How does an antibody grip a surface that is both acidic and greasy? Carboxylates give up their water reluctantly and need polar partners in return, while the hydrophobic side chains between them call for a close, nonpolar fit. That is the problem posed by this site on a MarR family transcriptional regulator from Halobacteriales. Every structure and binding effect described here is inferred by computation, not observed in an experiment.

The target, possibly one domain of the full protein: MSANSKRSDWDSVESLDWMLSVDDRLLTYFGKHGPGLCPEAAGMLGLHVSFAEKRCETLCDHGFLRKCNTRYHLTDIGQQYLDTDE

The starting antibody Fv: VH: QVQLQESGPGLVKPSETLSVTCTVSGGSVDVPYAYWGWIRQPPGKGLEWIGSIYHRGKTHYNPSLKSRVTISVDTSKNQFSLKLSSVTAADTAVYYCARGEKLLNSAGTIELTRWLQHWGQGTLVTVSS VL: DIQMTQSPSTLSASVGDSVTITCRASQSIDDDLAWYQQKPGKAPKLLIYKASTLQSGVPSRFSGSGSGTEFTLTISSLQPDDFATYYCQQTKSSLLTFGQGTKLEIK

Predicted complex (target, then binder):
């Protein structure tokens, strides 16, 4: 259970309307398998590698992944996304 | 830009199953940042939430209706649907579909916003012999 | 289960008046409260979320306040378009619940 959000936490909110269904699948992949190469994720998910790379880069731009030595890692935001209770 | 439109049977006999479908246009039903809900309003009365379905398929149902409710998604038709079994006159209502969202706040927290930003126009379903 | 109770059930007012509608929760919901406006024959429209944040496109004469268990919606300088029914909704629990509504009528 998260701590109470402060009023200032809602001064600037960001919509997730840029996300595609495949982004959820990529984040889930990295959450399950740990840091990895995008071509490996693409292979496991049945995606074109170039498309998966574009989505992984988009996820990095929005702060859900970070790239370190060619491997993609979940960020704290990426992990919170996966952990969001519905 | 996202638009929701309900379609339903108009009239359902007691003890039968009420079925309403929501067609989504201007956007996809299959997106990870949205969840989909059904709300009803008996004539002259208040709003009652029926249930919601989330992107990964999890559902939450109003405990008072839970045993009779099924909500499902058909991604090929860009629709989600409500089935309510064993209806009585008490189930006569306008049925609304709605969409809620997930957001990222400035502290870096993902919030499920449980308020409903987009609503359909509603469709009346009457339960009568 | 979180119960939401609105008061008053009906409120009469004139164009230009300021009115306040109250919503109480059966337990603390922090600031997780939304307000909706509904006109006859139409779907509800989101006005306010997180107790006090106006939805885009909502006139600034609408304002919300409160936290915990007691919340208010204030409409200043009422316009003819504001005569409608208003609902609060707690947004704390995935088991969504609405208040019973407040009908704002022209005097």
């Amino acid at each position: 259970m998260s701590a109470n959000s402060k009023r200032s936490d809602w001064d600037s909110v960001e919509s997730l309307d840029w996300m595609l269904s495949v982004d959820d699948r990529l984040l889930t992949y990295f959450g399950k398998h740990g840091p990895g190469l995008c071509p490996e994720a693409a292979g496991m998910l049945g995606l074109h590698v170039s498309f998966a790379e574009k989505r992984c880069e988009t996820l990095c731009d929005h702060g859900f992944l970070r790239k370190c030595n060619t491997r993609y890692h979940l960020t704290d935001i990426g992990q919170q996304y996966l952990d969001t209770d519905e | 830009q996202v638009q929701l439109q309900e379609s339903g049977p108009g009239l359902v006999k007691p003890s039968e199953t009420l079925s309403v479908t929501c067609t989504v246009s201007g956007g996809s039903v299959d997106v990870p940042y949205a969840y989909w809900g059904w709300i009803r309003q008996p004539p002259g009365k208040g709003l009652e939430w029926i249930g919601s379905i989330y992107h990964r398929g999890k559902t939450h149902y109003n405990p008072s209706l839970k045993s009779r409710v099924t909500i499902s998604v058909d991604t090929s038709k860009n629709q989600f649907s409500l089935k309510l079994s064993s209806v009585t006159a008490a189930d006569t209502a306008v049925y609304y579909c709605a969409r809620g969202e997930k957001l990222l706040n400035s502290a870096g927290t993902i919030e499920l916003t449980r308020w409903l930003q987009h609503w359909g126009q509603g469709t009346l379903v009457t339960v009568s012999s | 289960d979180i119960q939401m109770t609105q008061s008053p059930s009906t409120l009469s007012a004139s164009v230009g008046d300021s009115v306040t509608i109250t919503c109480r929760a059966s337990q603390s919901i922090d600031d997780d409260l939304a307000w909706y406006q509904q006109k006859p024959g139409k779907a509800p429209k989101l006005l306010i979320y997180k107790a006090s944040t106006l939805q885009s496109g909502v006139p600034s004469r609408f304002s919300g306040s409160g936290s915990g268990t007691e919340f208010t919606l204030t409409i200043s300088s009422l316009q003819p378009d504001d005569f409608a029914t208003y609902y609060c909704q707690q947004t704390k629990s995935s088991l969504l619940t609405f208040g019973q509504g407040t009908k704002l009528e022209i005097k």

Binder residues carry H: or L: for the heavy or light chain, and unprefixed residues belong to the target. Numbering runs sequentially along each chain. Each candidate is built on the working design, the best so far, and compared with it.

## Candidate 1: isoleucine in CDR-H3

Carrying H:Thr109→Ile, the binder is predicted to bind less well than the starting design. The threonine only grazes Gln80, and the isoleucine brushes Ser5, Asp9 and Gln80 without settling against any. Such faint contacts do not explain the loss.

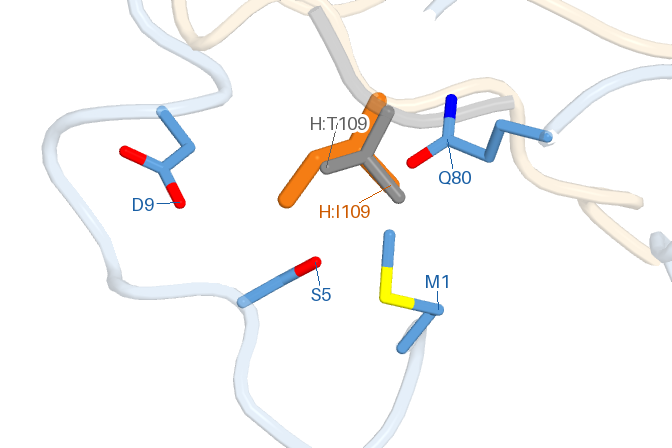
H:Thr109→Ile with Met1, Ser5, Asp9 and Gln80, showing the old side chain in gray, the new one in orange and target residues in blue. Dashes in these pictures mark polar contacts in a single prediction; the discussion ignores those that don't recur across predictions.

## Candidate 2: CDR-H2 and CDR-H3 together

Introduced into the binder, H:Arg56→Asn + H:Thr109→Ile gives a severely compromised predicted affinity. The arginine forms a salt bridge with Asp24, which a short, neutral asparagine cannot reproduce. The model finds no reliable arrangement for this complex, so the new contacts are unknown.

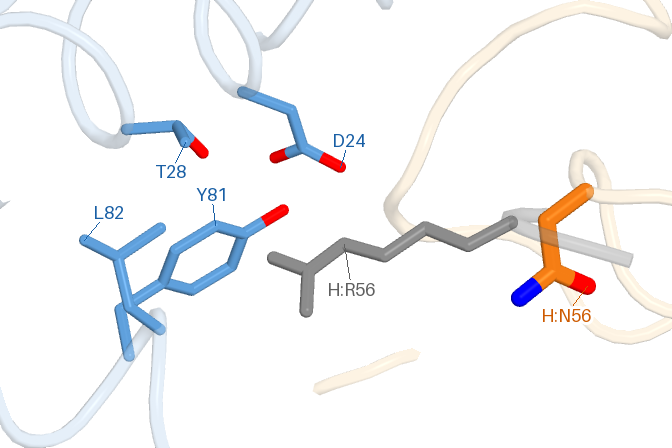
H:Arg56→Asn with Asp24, Thr28, Tyr81 and Leu82.

## Candidate 3: asparagine alone

With only H:Arg56→Asn, modelled binding drops sharply. The salt bridge to Asp24 gives way to a glancing contact with Asp85. Next door, H:His55 loses its hydrogen bond to Ser21, and H:Tyr54 comes away from Glu86. In the starting design, the charge pair seems to hold CDR-H2 in place.

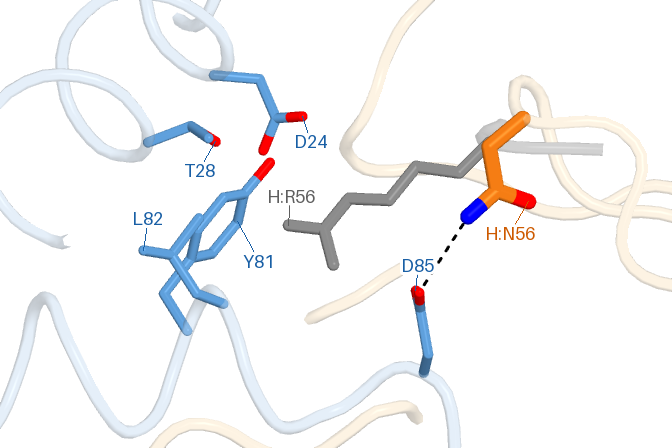
H:Arg56→Asn with Asp24, Thr28, Tyr81, Leu82 and Asp85.

## Candidate 4: three loops at once

The H:Tyr33→His + H:Ala107→Gly + L:Thr53→Ser variant is predicted to bind more strongly, and it becomes the working design. In CDR-H1, histidine keeps the tyrosine's contacts with Leu16, Asp17 and Met19, reaches Tyr81, and hydrogen bonds to Asp17 and the Leu16 backbone. A compact ring with polar nitrogens plausibly suits this mixed patch.

In CDR-L2, the serine hydrogen bonds to Arg7, where threonine had no lasting contact, while the glycine in CDR-H3 gives up most of alanine's contact with Asp9. H:Arg99 also gains a salt bridge to Asp17. No single mutation can take the credit.

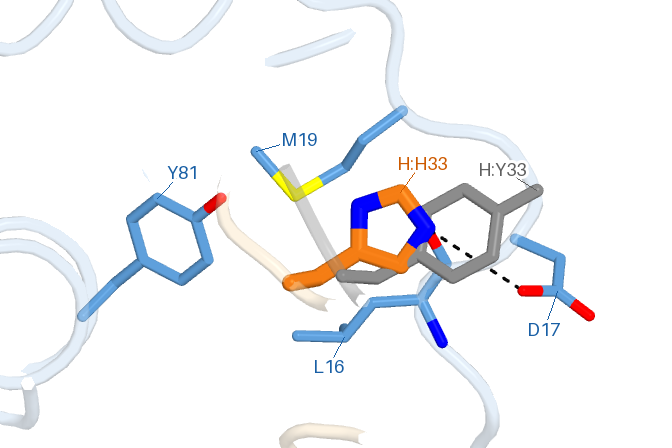
H:Tyr33→His with Leu16, Asp17, Met19 and Tyr81.

## Candidate 5: lysine, isoleucine and histidine

With H:His55→Lys + H:Leu103→Ile + H:Ile110→His, the binder underperforms the working design in the model. The lysine turns a faint contact into a salt bridge with Asp85, and H:Ile103 adds Trp10 to the leucine's contact with Val13. H:His110 stays among Phe64, Ile77 and Tyr81, gaining Leu16 and a hydrogen bond to Gln80 but losing Thr84. Placing a polar ring in this hydrophobic cluster may cost more than the new bonds repay, though the mutations are not separated.

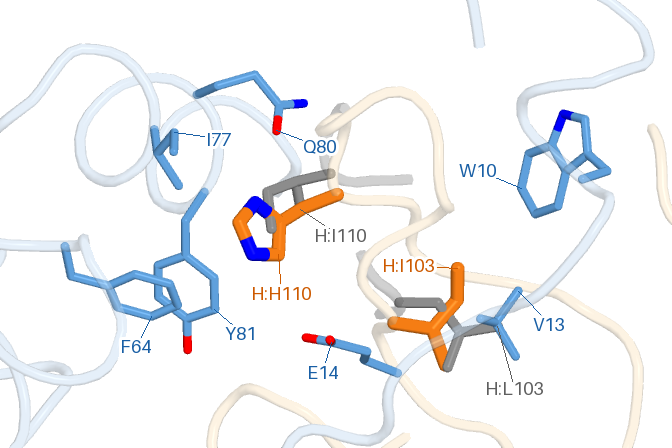
H:Ile110→His and H:Leu103→Ile with Trp10, Val13, Glu14, Phe64, Ile77, Gln80 and Tyr81.

## Candidate 6: a tyrosine and two glycines

Engineered into the working design, H:Tyr54→Asn + H:Gly107→Asp + H:Gly108→Ser greatly loosens predicted binding. H:Asn54 trades the ring's contact with Glu86 for a hydrogen bond to Asp85. H:Ser108 settles against Ile77, but H:Asp107 finds no partner, and nearby H:Asn105 leaves Asp9 and Trp10. The two glycines may permit a turn that residues with side chains adopt less easily.

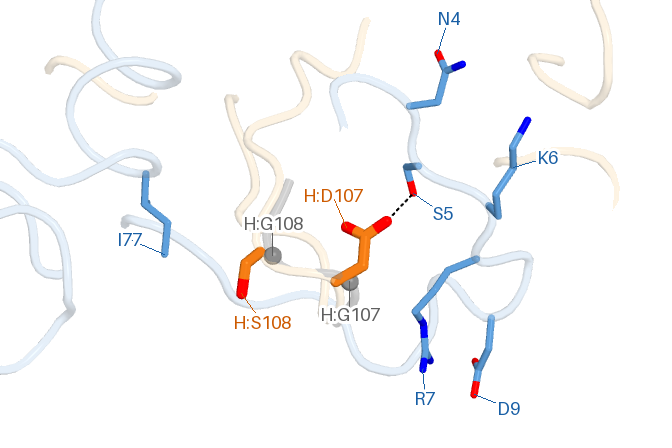
H:Gly108→Ser and H:Gly107→Asp with Asn4, Ser5, Lys6, Arg7, Asp9 and Ile77.

## Candidate 7: two amides

Carrying H:His60→Asn + H:Arg99→Gln, the binder is expected to be impaired. H:His60 lies against Glu86 and hydrogen bonds to it, whereas asparagine scarcely reaches it. Glutamine forfeits the arginine's salt bridge to Asp17, and H:Arg114 loses its own to Glu86. Leaving these two carboxylates with fewer partners is the likely cost.

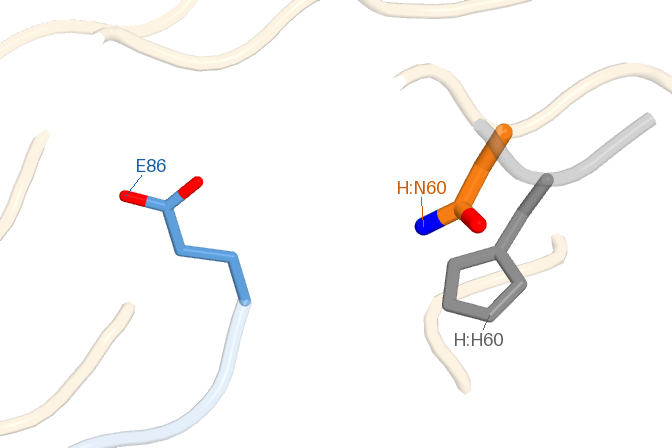
H:His60→Asn with Glu86.

## Candidate 8: one mutation in each chain

H:Leu104→Asn + L:Lys50→Met gives a much lower computed affinity. The leucine rests against Glu14 and pairs with it backbone to backbone; asparagine touches Val13 instead. The lysine lies along Trp10 and hydrogen bonds to Arg7 through its backbone, while methionine only leans on Arg7. Either loss could matter, and the first shows that a backbone bond need not survive a side-chain swap.

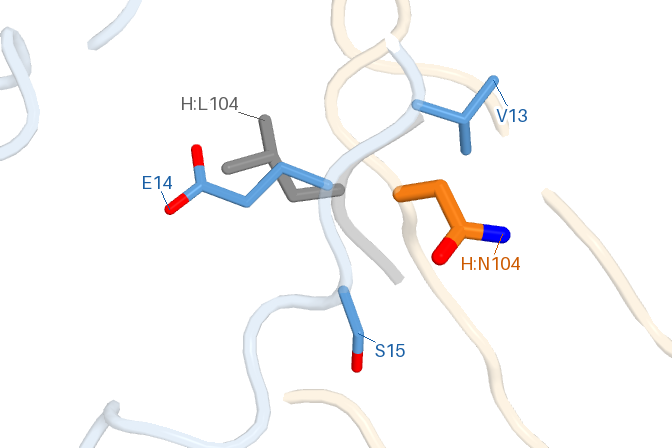
H:Leu104→Asn with Val13, Glu14 and Ser15, the old binder laid onto the new pose.

## Candidate 9: isoleucine on a different background

When H:Thr109→Ile is tried again, binding rises, per the model, and the mutation joins the working design. The isoleucine still only skims Ser5 and Gln80. Elsewhere, H:Lys102 gains contact with Thr84 and H:Ser106 loses a bond to the Ser8 backbone. The contacts do not explain the reversal from candidate 1, although the glycine now at H:107 might change how the loop accommodates isoleucine.

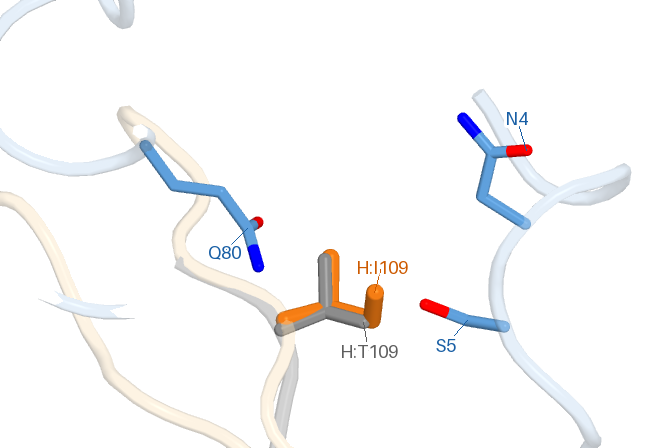
H:Thr109→Ile with Asn4, Ser5 and Gln80.

## Candidate 10: glutamate in CDR-L3

The L:Ser94→Glu variant is expected to bind less strongly. Serine hydrogen bonds to Glu86, but glutamate makes no stable contact, and H:His60 loses its hold on Glu86 too. Repulsion between the two carboxylates is the natural reading.

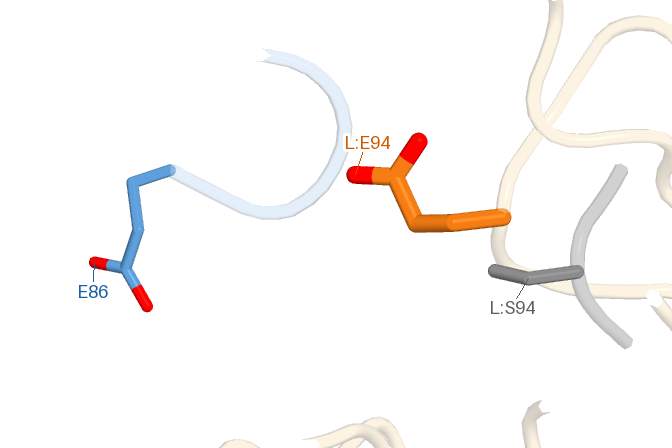
L:Ser94→Glu with Glu86.

## Candidate 11: phenylalanine in CDR-H1

With H:His33→Phe, the binder falls short of the working design in predicted binding. Phenylalanine touches Leu16 and Asp17, but loses Met19, Tyr81 and the hydrogen bond to the Leu16 backbone. The original tyrosine lacked that bond too, suggesting that histidine's ring nitrogen matters more here than aromatic bulk.

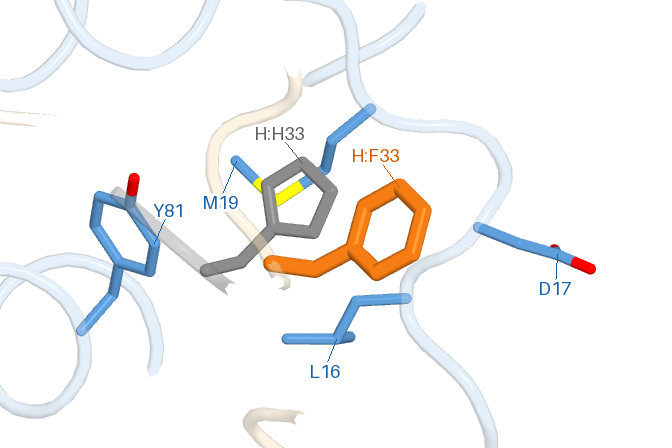
H:His33→Phe with Leu16, Asp17, Met19 and Tyr81.

## Candidate 12: around Trp10

H:Leu103→Tyr + L:Lys50→Gln greatly loosens modelled binding. Tyrosine adds Trp10 to the leucine's contact with Val13, while glutamine stays against Trp10 but drops the backbone bond to Arg7. The binder shifts position, and H:His60 parts from Glu86. The larger ring may crowd the site. Both replacements of L:Lys50 also lose the Arg7 bond and fare badly, though neither is tested alone.

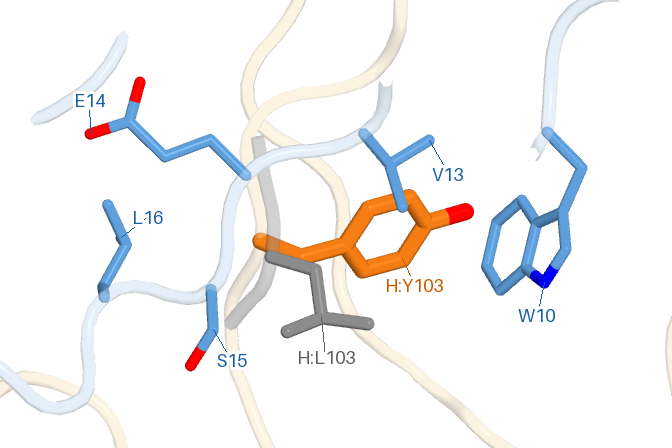
H:Leu103→Tyr with Trp10, Val13, Glu14, Ser15 and Leu16.

## Candidate 13: an isoleucine and two arginines

Carrying H:Asn105→Ile + H:Ile109→Arg + L:Ser52→Arg, the binder is predicted to bind more weakly. H:Ile105 keeps Asp9 and Trp10 and adds Val13, but cannot make asparagine's hydrogen bond to Ser5. H:Arg109 merely brushes Asp9 and Gln80. L:Arg52 presses against Arg7, which serine only grazed. Even on an acidic target, added positive charge can land beside a like charge, and that may contribute here.

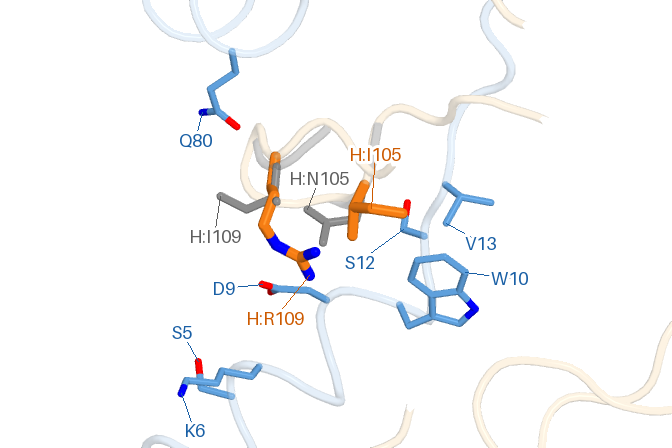
H:Asn105→Ile and H:Ile109→Arg with Ser5, Lys6, Asp9, Trp10, Ser12, Val13 and Gln80.

## Candidate 14: CDR-H1 and the CDR-H3 turn

H:Val31→Ala + H:His33→Phe + H:Gly107→Asp compromises the expected affinity. Alanine loses valine's contact with Ser21, and phenylalanine again gives up the Leu16 backbone bond. The H:Arg99 salt bridge to Asp17 also disappears. This time H:Asp107 hydrogen bonds to Ser8 and the Asp9 backbone, which does not appear to offset the losses.

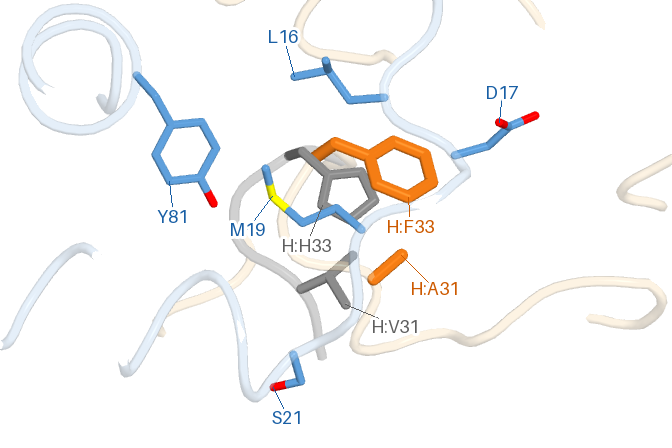
H:His33→Phe and H:Val31→Ala with Leu16, Asp17, Met19, Ser21 and Tyr81.

## Candidate 15: tyrosine in CDR-H3

With H:Ser106→Tyr, binding drops in the model. The main-chain pairing with Asp9 and Ser12 survives, but the serine hydroxyl's bond to the Asp9 backbone is replaced by a ring resting against that residue. A small donor close to the main chain seems more useful than extra surface.

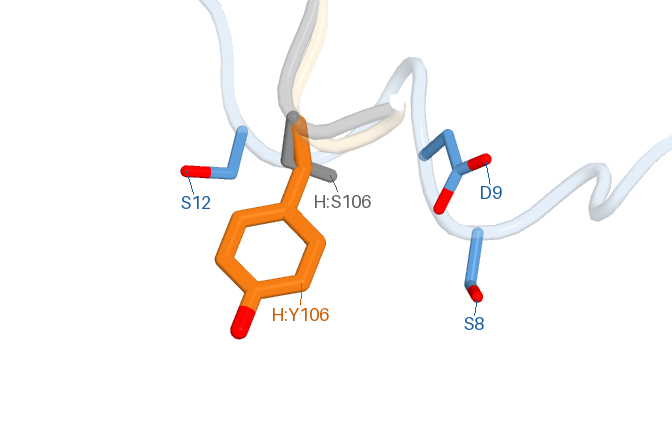
H:Ser106→Tyr with Ser8, Asp9 and Ser12.

## Candidate 16: position 105 alone

The H:Asn105→Ile variant is predicted to bind far less strongly. The isoleucine leaves Ser5 and Asp9, keeps Trp10, and moves against Leu16, Phe64 and Ile77, with a backbone bond to Glu14. The binder shifts, breaking the bonds from H:His60 to Glu86 and H:Arg99 to Asp17. As in candidate 13, the Ser5 bond is gone, so the asparagine may help position the loop. Why the loss is larger here is uncertain.

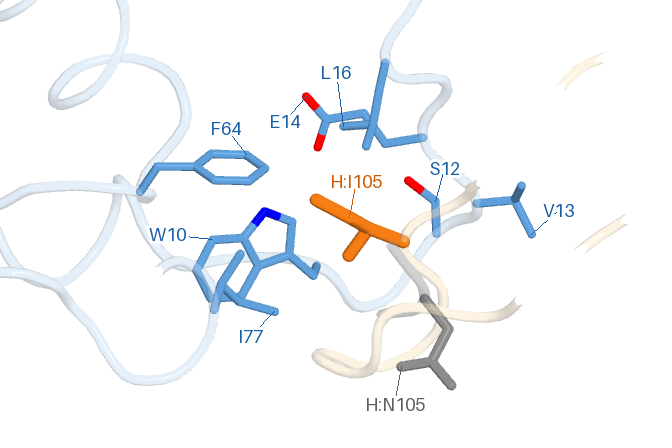
H:Asn105→Ile with Trp10, Ser12, Val13, Glu14, Leu16, Phe64 and Ile77.

## Candidate 17: tryptophan with asparagine

With H:Pro32→Trp + H:Arg56→Asn, the binder outperforms the working design in the model, and both mutations are kept. Tryptophan retains proline's contacts with Asp24 and Tyr81, extends to Leu82, and hydrogen bonds to Asp24 through its backbone. Unlike proline, it has a backbone NH to offer. H:His33 also gains a bond to Tyr81, and H:His55 one to Asp85.

H:Asn56 again just grazes Asp85, but by now the arginine has no lasting target contact. Unlike in candidate 3, there is no salt bridge to lose, which probably explains why the swap is tolerated. Tryptophan is the likelier source of the gain, though it is not tested alone.

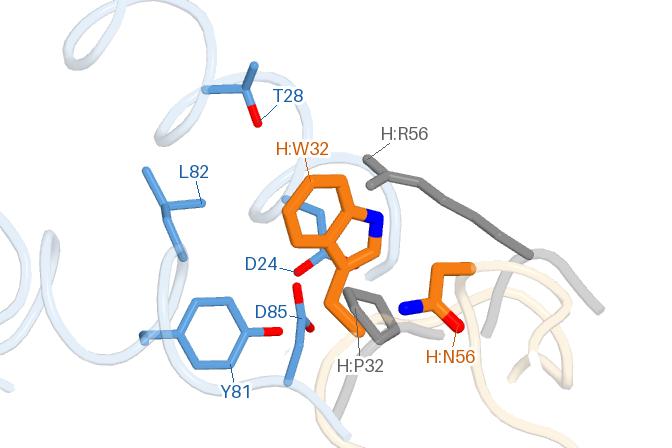
H:Pro32→Trp and H:Arg56→Asn with Asp24, Thr28, Tyr81, Leu82 and Asp85.

## The resulting design

Candidate 17 is the best overall, with a confidently modelled interface and far better predicted binding than the start. It carries H:Pro32→Trp + H:Tyr33→His + H:Arg56→Asn + H:Ala107→Gly + H:Thr109→Ile + L:Thr53→Ser.

Its sequence: VH: QVQLQESGPGLVKPSETLSVTCTVSGGSVDVWHAYWGWIRQPPGKGLEWIGSIYHNGKTHYNPSLKSRVTISVDTSKNQFSLKLSSVTAADTAVYYCARGEKLLNSGGIIELTRWLQHWGQGTLVTVSS VL: DIQMTQSPSTLSASVGDSVTITCRASQSIDDDLAWYQQKPGKAPKLLIYKASSLQSGVPSRFSGSGSGTEFTLTISSLQPDDFATYYCQQTKSSLLTFGQGTKLEIK

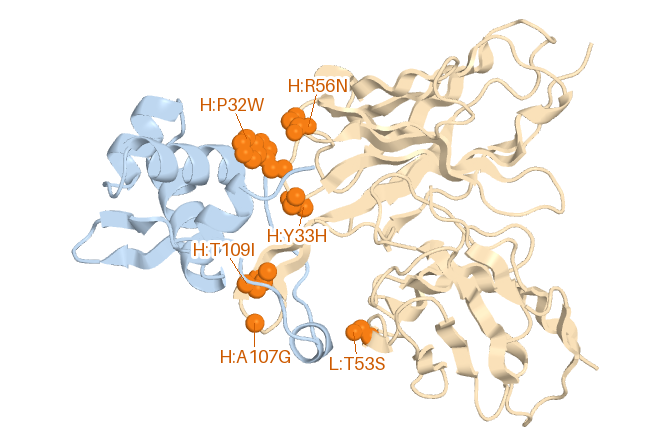
The whole final complex, with the target in pale blue, the binder in pale orange and the side chains that differ from the start as orange spheres.

## What this target wants

The predictions favor a CDR-H3 that pairs its backbone with the target's loop through H:Leu104 and H:Ser106. Small polar side chains suit H:105 and H:106, while the hydrophobic H:Ile110 sits among Phe64, Ile77 and Tyr81. In CDR-H1, they favor a hydrogen-bonding ring at H:33 and, more tentatively, a large aromatic at H:32 that reaches Leu82.

The acids are best met with donors and positive charges: H:Arg99 for Asp17, and H:His60, H:Arg114 and L:Ser94 for Glu86. Arg7 is served by L:Asp31, the L:Lys50 backbone and the serines at L:52 and L:53.

The predictions disfavor like charges beside Glu86 or Arg7, and trading well-placed hydrogen bonds for hydrophobic bulk. H:56 and H:109 depend on their surroundings, so a mutation rejected on one background can deserve another try once the interface has changed.